Q: What is the target, and where does the binder meet it?

A: It is a bacterial DUF2249 domain-containing protein, possibly just one domain of it. The site is mostly helical, with some loop residues, and mixes nonpolar side chains with polar and charged ones.

Q: The target sequence is: MILDNRGLEPPQPMMRTLAALETLKDGETLTIINDRRPMFLYEQLDELGYSYETAERNDGSFQITITKG

The starting binder, a nanobody of 125 residues, is: EVQLVESGGGLVQPGGSLRLSCAASGFTLETSVMSWVRQAPGKGLEWIGRILLLGHVKYNPSLKSLVTISRDNSKNTLYLQMNSLRAEDTATYYCAKHDLYYTDDSGDIASIEYWGQGTTVTVSS

Here is the predicted structure of the unmutated complex.
Amino acid sequence: MILDNRGLEPPQPMMRTLAALETLKDGETLTIINDRRPMFLYEQLDELGYSYETAERNDGSFQITITKG
Amino acid sequence: EVQLVESGGGLVQPGGSLRLSCAASGFTLETSVMSWVRQAPGKGLEWIGRILLLGHVKYNPSLKSLVTISRDNSKNTLYLQMNSLRAEDTATYYCAKHDLYYTDDSGDIASIEYWGQGTTVTVSS
């Protein structure tokens, strides 16, 4: 599942991401594309027990792949 | 206009308890990341803790057993409950709003964009 958050202002990227995570089943992956590193989302993911990996895209945006474990 | 107004400070005896309030206006607390920070006389800022969008709280480990951060979304108000107060807890206590555009993970207070005026707590034997 891919969620493109580019062009959105806070808190919309984080809210959309958290809402999408509610629909994930164990082992499923959510990929988000954000303009900025989502510093406070990482704290929230840690508290919820999700794993994630961040990669910078060629256009300077960030791709974060989130897995429910 | 973002405003943060702290209240509930005052004089309290050692061993006592106190609850501080932070009334927020100009934005919705429920969709914000907020911190409490204190400054003892003649000392630097000390970060107390931070509440996240889903209500989880990250605490300064050295203060975790003494404080509880909560919020009442219907009143747009943030709270700091302090127990077993000691003279070293004498400080000005600030409510603070983090900038969600912030992309650096350094420092617990580095991303704060708005501060309240503070409320003073004095713990005196």
């Amino acid at each position: 599942m891919i969620l493109d958050n580019r062009g959105l202002e806070p808190p919309q990227p984080m809210m959309r991401t958290l809402a999408a995570l509610e629909t994930l089943k164990d082992g499923e992956t959510l990929t988000i594309i954000n303009d900025r590193r989502p510093m406070f989302l990482y704290e929230q993911l840690d508290e919820l027990g999700y794993s994630y990996e961040t990669a910078e895209r060629n256009d300077g945006s960030f791709q974060i792949t989130i897995t429910k474990g | 206009e973002v405003q943060l107004v702290e209240s509930g400070g005052g004089l309290v005896q050692p061993g006592g308890s106190l609850r501080l309030s932070c009334a927020a206006s100009g934005f919705t607390l429920e969709t914000s990341v907020m911190s409490w920070v204190r400054q003892a006389p003649g000392k630097g800022l000390e970060w107390i803790g931070r509440i996240l969008l889903l209500g989880h709280v990250k605490y300064n480990p050295s203060l975790k057993s003494l404080v509880t951060i909560s919020r009442d979304n219907s009143k747009n108000t943030l709270y700091l409950q302090m127990n077993s107060l000691r003279a070293e807890d004498t400080a000005t206590y600030y409510c603070a709003k983090h900038d969600l555009y912030y992309t650096d993970d350094s420092g617990d207070i580095a991303s704060i964009e708005y501060w309240g005026q503070g409320t003073t707590v004095t713990v005196s034997s």

How should I read the comparisons?

A: Every structure and ranking here is a computed prediction, and none is a laboratory measurement. Numbering runs sequentially along each chain, without an antibody scheme. Each mutant is made from the best design so far and compared with it. The binder's three recognition loops are CDR1, CDR2 and CDR3.

Q: In CDR3, Thr103 rests on the target's Arg36 and Asp105 on its Met39. What happens with serine in place of Thr103 and proline in place of Asp105?

A: The mutant ranks about the same, so the starting design stays. Ser103 shifts to the target's Arg37, and Pro105 only grazes Met39.

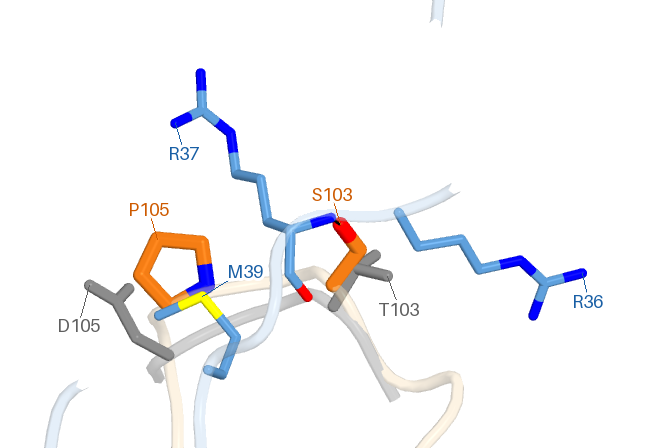
Serine in place of Thr103 and proline in place of Asp105, with old side chains gray, new ones orange, and target Arg36, Arg37 and Met39 blue. Only one of the repeated predictions is pictured each time, with dashes for its possible hydrogen bonds; a bond that most other predictions lack is treated as absent in the text.

Q: The binder's Thr31 touches target Met15, and its Leu100 lies against target Pro10, Pro11 and Phe40. What about proline in place of Thr31 and glutamate in place of Leu100?

A: That ranks lower and is dropped. No reliable binding arrangement emerges. A charge probably suits those nonpolar rings poorly, though proline could also distort CDR1.

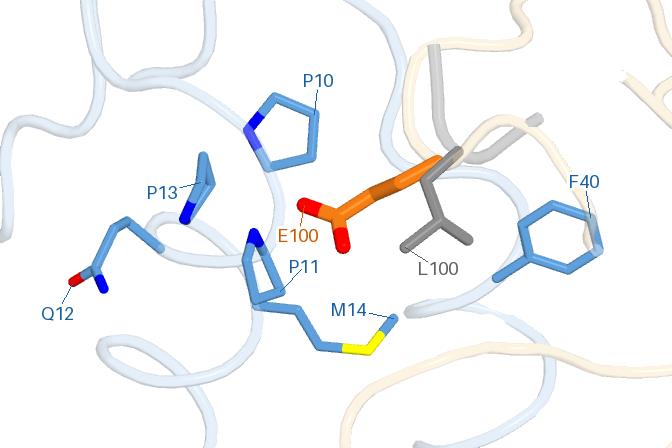
Glutamate in place of Leu100, near target Pro10, Pro11 and Phe40.

Q: And tryptophan in place of Val33, which touches target Phe40, with glutamine in place of Thr103, which touches target Arg36?

A: This pair ranks lower, and the binder cannot be placed with confidence. Tryptophan may be too bulky for valine's space, but its effect is not separated from glutamine's.

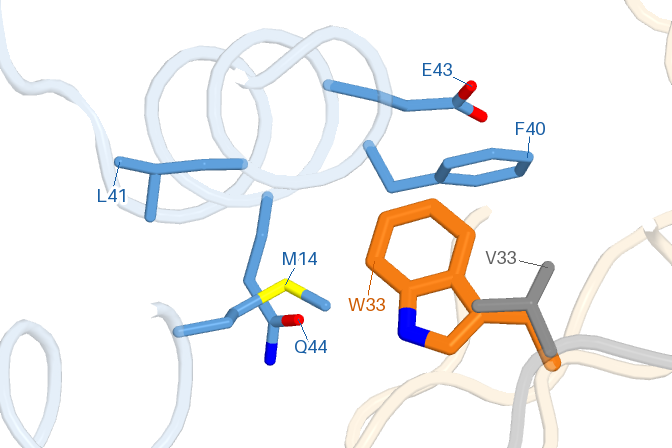
Tryptophan in place of Val33, near target Met14, Phe40, Glu43 and Gln44.

Q: What does aspartate in place of Leu100 do alone, where leucine meets the target's two prolines and Phe40?

A: It ranks lower, again with no dependable placement. Both acidic replacements point the same way: this patch probably favors a nonpolar partner, since burying a carboxylate strips away its water with little compensation.

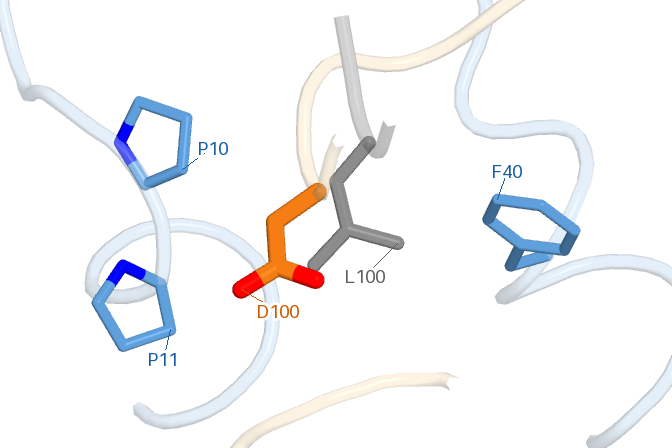
Aspartate in place of Leu100, beside target Pro10, Pro11 and Phe40.

Q: The binder's Leu53 touches target Met14. Its Tyr101 hydrogen-bonds to target Glu9 and rests on Pro10 and Arg36, while its Gly107 has no steady partner. What about phenylalanine in place of Leu53, arginine in place of Tyr101 and isoleucine in place of Gly107?

A: This mutant ranks higher and becomes the best design so far. Phe53 spreads across target Pro11, Met14, Met15 and Leu18, and Ile107 reaches target Met39, Phe40 and Glu43. Arg101 keeps Pro10 and Arg36 but loses Glu9. Elsewhere, the binder's Leu52 gains target Glu47 and its His56 hydrogen-bonds to Gln44, while its Arg50 and Asp105 ease away from Phe40 and Met39. Covering more nonpolar surface is a plausible reason, though the three substitutions are not separated here.

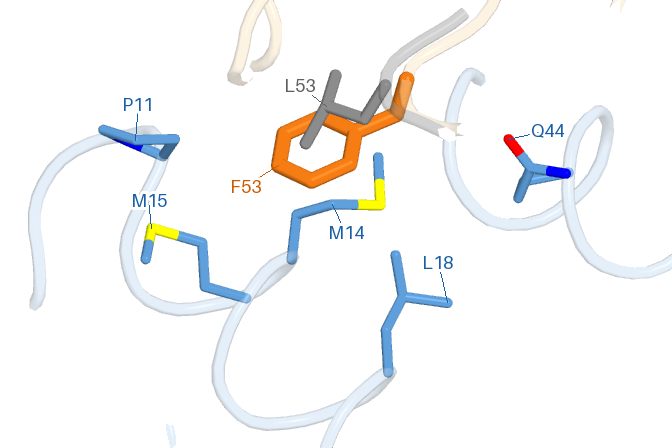
Phenylalanine in place of Leu53, with target Pro11, Met14, Met15, Leu18 and Gln44.

Q: Back at the target's Phe40, how does threonine in place of Val33 fare?

A: It ranks lower, so valine stays. Threonine has nearly the same shape and still touches Phe40, suggesting that a hydroxyl suits this spot less well than a methyl group.

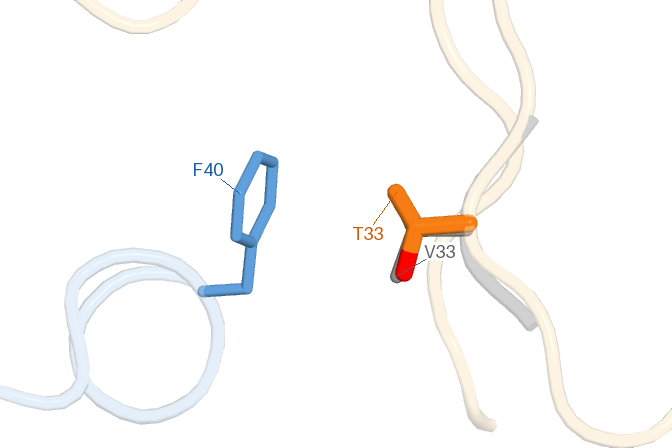
Threonine in place of Val33, beside target Phe40.

Q: The binder's Asp105 now only brushes target Arg37 and Met39. What about proline in place of Asp105 by itself?

A: The mutant ranks higher, and proline is carried forward. It merely skims Met39, so contacts do not explain the gain. Proline may steady this version of CDR3, although it brought no gain alongside Ser103 in the starting design.

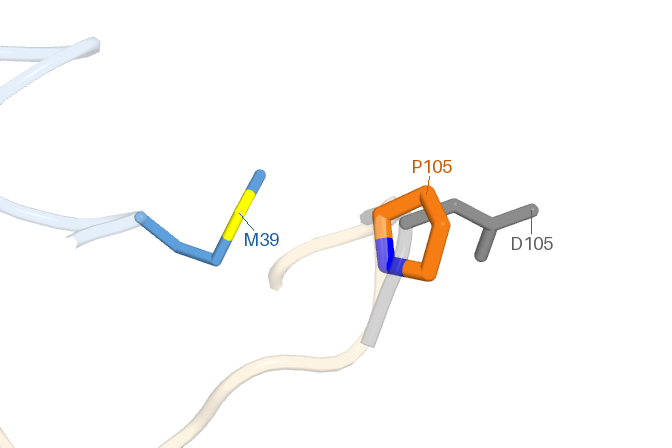
Proline in place of Asp105, near target Met39.

Q: The binder's Arg101 lies on target Pro10 and Arg36, and its Tyr102 grazes Arg37, Met39 and Phe40. What follows from valine in place of Arg101 and phenylalanine in place of Tyr102?

A: The pair ranks far lower, with no trustworthy arrangement of the complex. Valine lacks arginine's reach and charge, and phenylalanine lacks tyrosine's hydroxyl. Either loss could matter.

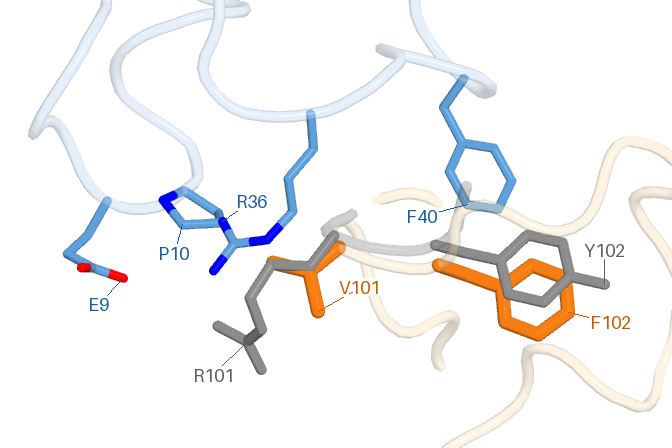
Valine in place of Arg101 and phenylalanine in place of Tyr102, with target Glu9, Pro10, Arg36 and Phe40.

Q: In CDR2, Leu52 sits against the target's Glu43, Gln44 and Glu47. How about tyrosine in place of Leu52?

A: Tyrosine ranks lower. It hydrogen-bonds to Glu43 and keeps Gln44 but leaves Glu47. Although the binder's Arg50 regains target Phe40, its Phe53 and Leu54 lose their backbone hydrogen bonds to Gln44. The larger ring probably nudges CDR2 out of position.

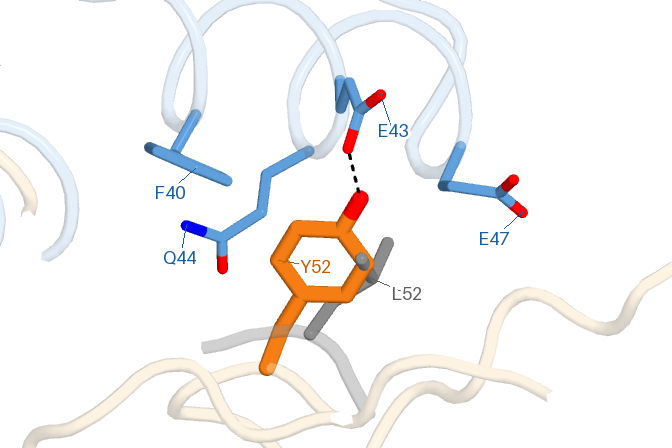
Tyrosine in place of Leu52, with target Phe40, Glu43, Gln44 and Glu47.

Q: Consider aspartate in place of Val33, isoleucine in place of Leu52 and serine in place of Tyr102. Valine touches target Phe40, leucine meets Glu43, Gln44 and Glu47, and tyrosine skims the area around Met39.

A: Together they rank lower. The binder docks differently, and none of the new residues holds a steady contact. A charge facing Phe40 is one possible cause among the three changes.

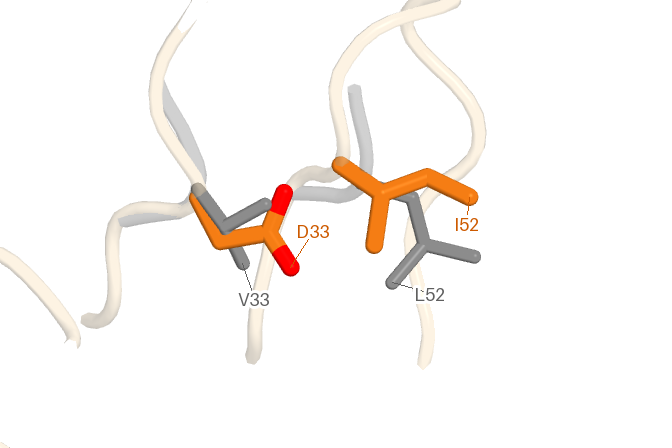
Isoleucine in place of Leu52 and aspartate in place of Val33, with the old binder laid onto the new pose.

Q: What of serine in place of Thr103, which rests on target Arg36, with lysine in place of Asp104, which hardly reaches target Met39?

A: This ranks higher and is now the best design so far. Ser103 touches both Arg36 and Arg37 of the target, and the binder's Tyr102 settles onto Met39, which Lys104 only brushes. The loop may fit more closely, but neither substitution can take the credit alone.

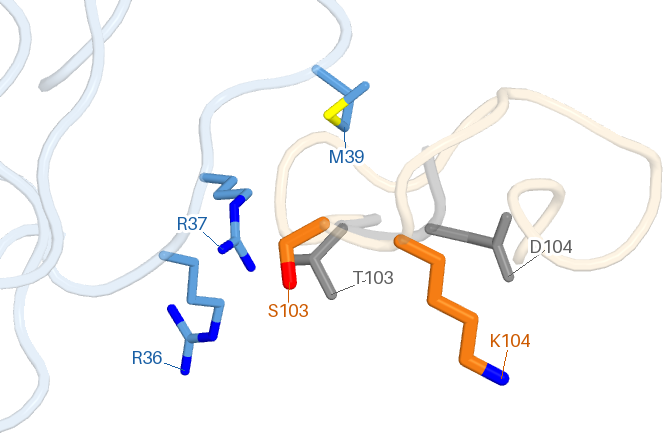
Serine in place of Thr103 and lysine in place of Asp104, with target Arg36, Arg37 and Met39.

Q: The binder's Phe53 covers target Pro11, Met14, Met15 and Leu18, and its backbone bonds to Gln44. What happens on going back to leucine in place of Phe53?

A: The reversal ranks lower. Leucine keeps only Met14 and Leu18, while the binder's Leu52 and Ile107 lose target Glu47 and Glu43, respectively. This isolates a benefit of phenylalanine, probably because its broad ring spans more of the patch.

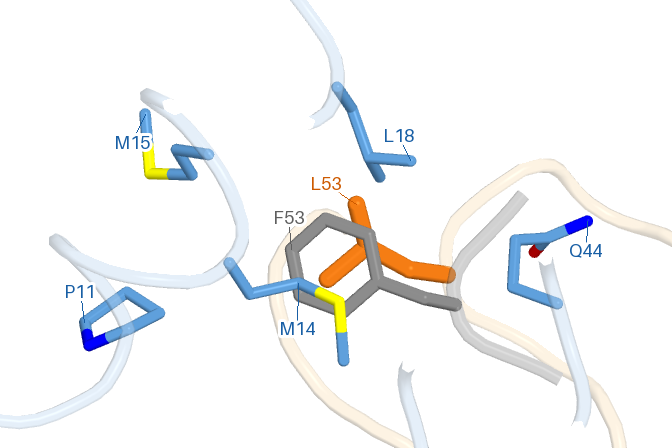
Leucine in place of Phe53, with target Pro11, Met14, Met15, Leu18 and Gln44.

Q: What about serine in place of Thr28, leucine in place of Ile109 and glycine in place of Ala110, all binder positions without steady target contact?

A: The ranking is essentially unchanged, and none is kept. All three remain without partners. The binder's Ser103 gains a hydrogen bond to the backbone of target Arg37, while its Tyr102 slips off Met39.

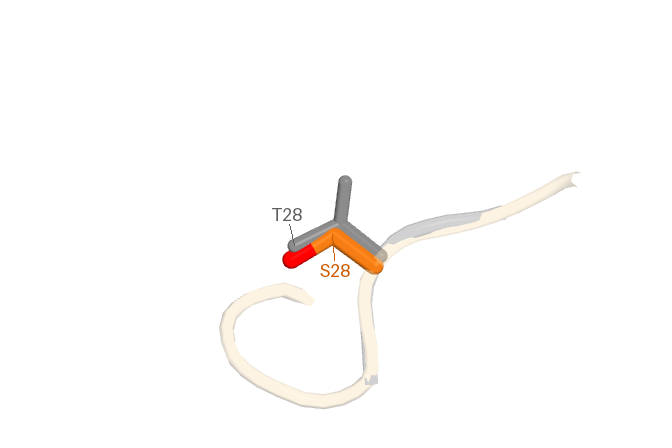
Serine in place of Thr28, with no target residue close enough to draw.

Q: Suppose leucine in place of Ile109 and glycine in place of Ala110 come with isoleucine in place of Leu29, another binder residue without a steady contact?

A: That also ranks about level and is set aside. The new residues do not engage the target, and Tyr102 again loses target Met39.

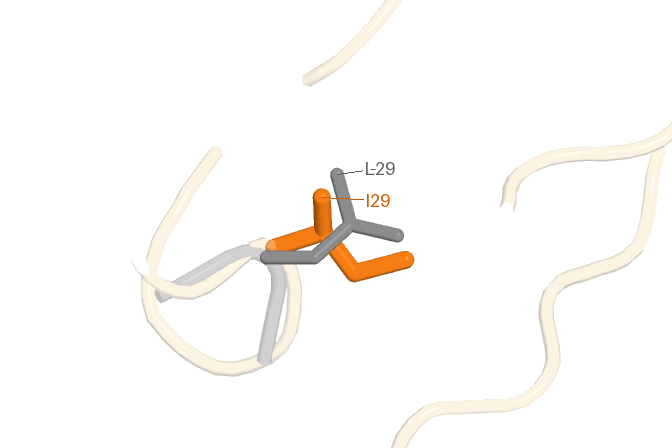
Isoleucine in place of Leu29, with no target residue near enough to show.

Q: And isoleucine in place of Leu29 alone?

A: There is no real change in rank, so leucine stays. Neither side chain steadily touches the target, which may be why the swap is tolerated.

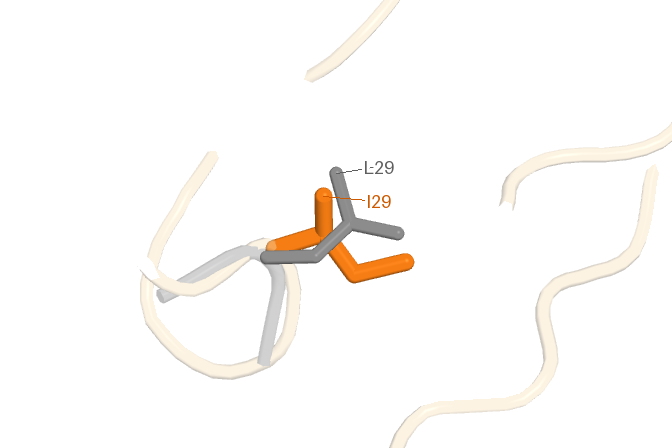
Isoleucine in place of Leu29, with no target residue in drawing range.

Q: The binder's Val33 touches target Phe40, and its Tyr102 touches Met39. Its Arg101 now forms a salt bridge with target Glu9 while lying against Pro10 and the like-charged Arg36. What about tyrosine in place of Val33, aspartate in place of Arg101 and valine in place of Tyr102?

A: This mutant ranks far lower, and its position on the target is uncertain. Aspartate could repel Glu9, tyrosine could crowd Phe40, and valine could fall short of Met39. Their effects cannot be told apart.

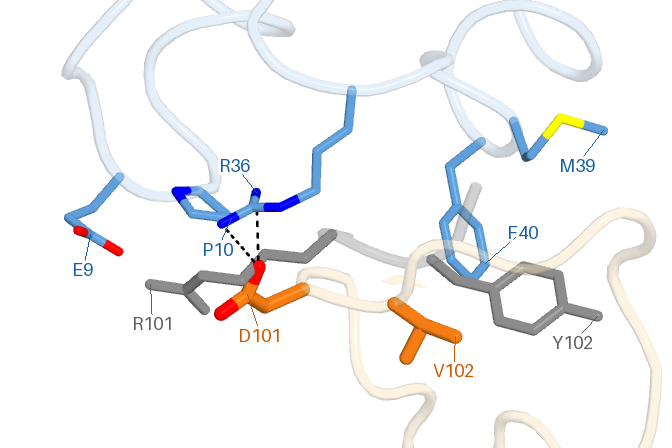
Aspartate in place of Arg101 and valine in place of Tyr102, with target Glu9, Pro10, Arg36, Met39 and Phe40.

Q: How do leucine in place of Ile109 and glycine in place of Ala110, those two noncontacting positions, fare by themselves?

A: They rank lower. Neither gains a contact. The binder's Leu52 and Tyr102 lose target Glu47 and Met39, while its Arg50 gains Phe40. The effect seems indirect, and the contacts do not clearly explain why the pair is tolerated alongside a CDR1 substitution.

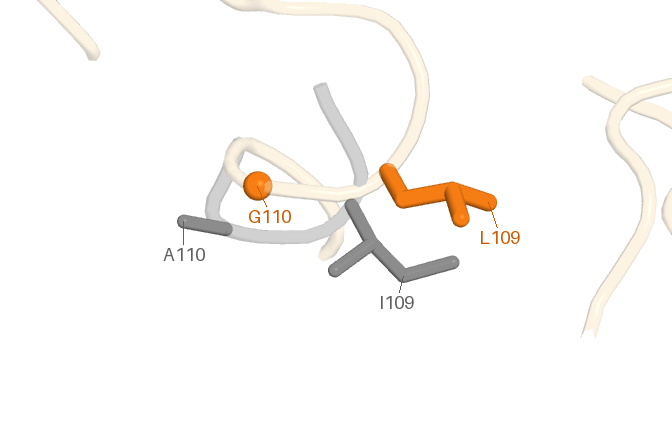
Leucine in place of Ile109 and glycine in place of Ala110, with no target residue close enough to draw.

Q: Take isoleucine in place of Val33, asparagine in place of Tyr102 and aspartate in place of Ser103. On the target, valine touches Phe40, tyrosine Met39, and serine Arg36 and Arg37.

A: The combination ranks far lower. Ile33 keeps Phe40, but Asn102 makes only glancing contacts, and Asp103 keeps just Arg37, without a salt bridge. CDR2 also loses contacts with target Met15, Leu18 and Glu47, suggesting that the fit loosens well beyond the substituted positions.

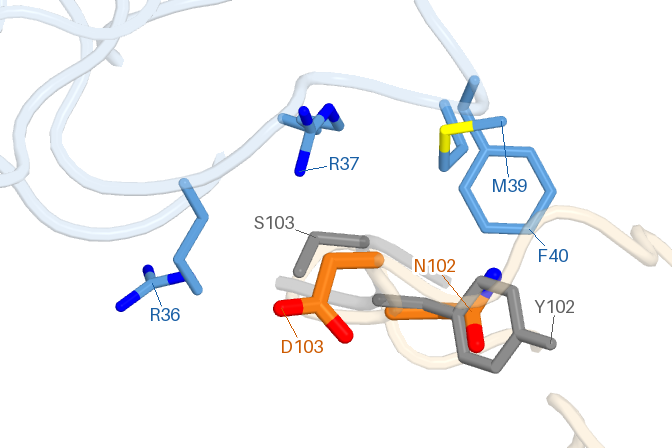
Aspartate in place of Ser103 and asparagine in place of Tyr102, with target Arg36, Arg37, Met39 and Phe40.

Q: The binder's Ser111 leans on target Phe40. What does glycine in place of Ser111 do?

A: Glycine ranks lower, so serine stays. The contact disappears, and although the binder's Arg50 picks up Phe40, its Thr31 and Tyr102 lose target Met15 and Met39. Removing the side chain may both leave a gap and loosen CDR3.

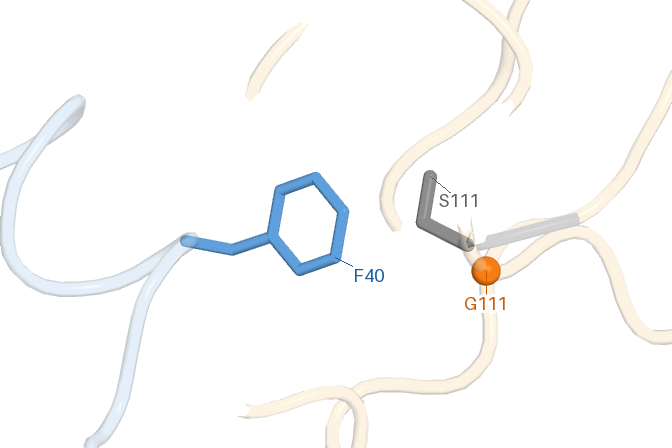
Glycine in place of Ser111, near target Phe40.

Q: Which design is best overall?

A: It is the one carrying Phe53, Arg101, Ser103, Lys104, Pro105 and Ile107. It ranks far higher than the start, with a moderately confident predicted interface. Its sequence is: EVQLVESGGGLVQPGGSLRLSCAASGFTLETSVMSWVRQAPGKGLEWIGRILFLGHVKYNPSLKSLVTISRDNSKNTLYLQMNSLRAEDTATYYCAKHDLRYSKPSIDIASIEYWGQGTTVTVSS

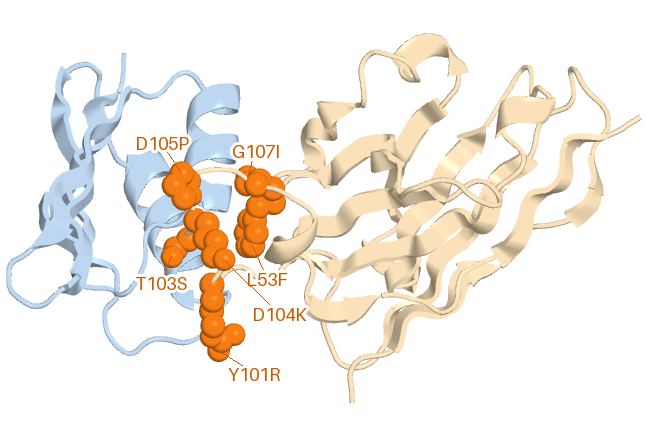
The final complex, with the target pale blue, the binder pale orange and side chains that differ from the start as orange spheres.

Q: What does this target want from a binder?

A: The predictions favor close, largely nonpolar packing around the target's Phe40, supplied by the binder's Val33, Leu100 and Ile107 along with His98 and Ser111. They favor an aromatic ring at binder position 53 across target Pro11, Met14, Met15 and Leu18, flanked by leucines, with the CDR2 backbone bonded to Gln44.

In the favored design, the binder's Arg50 and Lys58 pair with target Glu43, and its Arg101 with Glu9. Its Tyr102 covers target Met39, its small Ser103 fits against Arg36 and Arg37, and its Pro105 helps despite little contact.

The predictions disfavor an acid at binder position 100, polar threonine at 33, bulky tyrosine at 52 and glycine at 111. Replacing Arg101 or Tyr102, or enlarging Val33, also looks risky, though that evidence comes only from combined substitutions.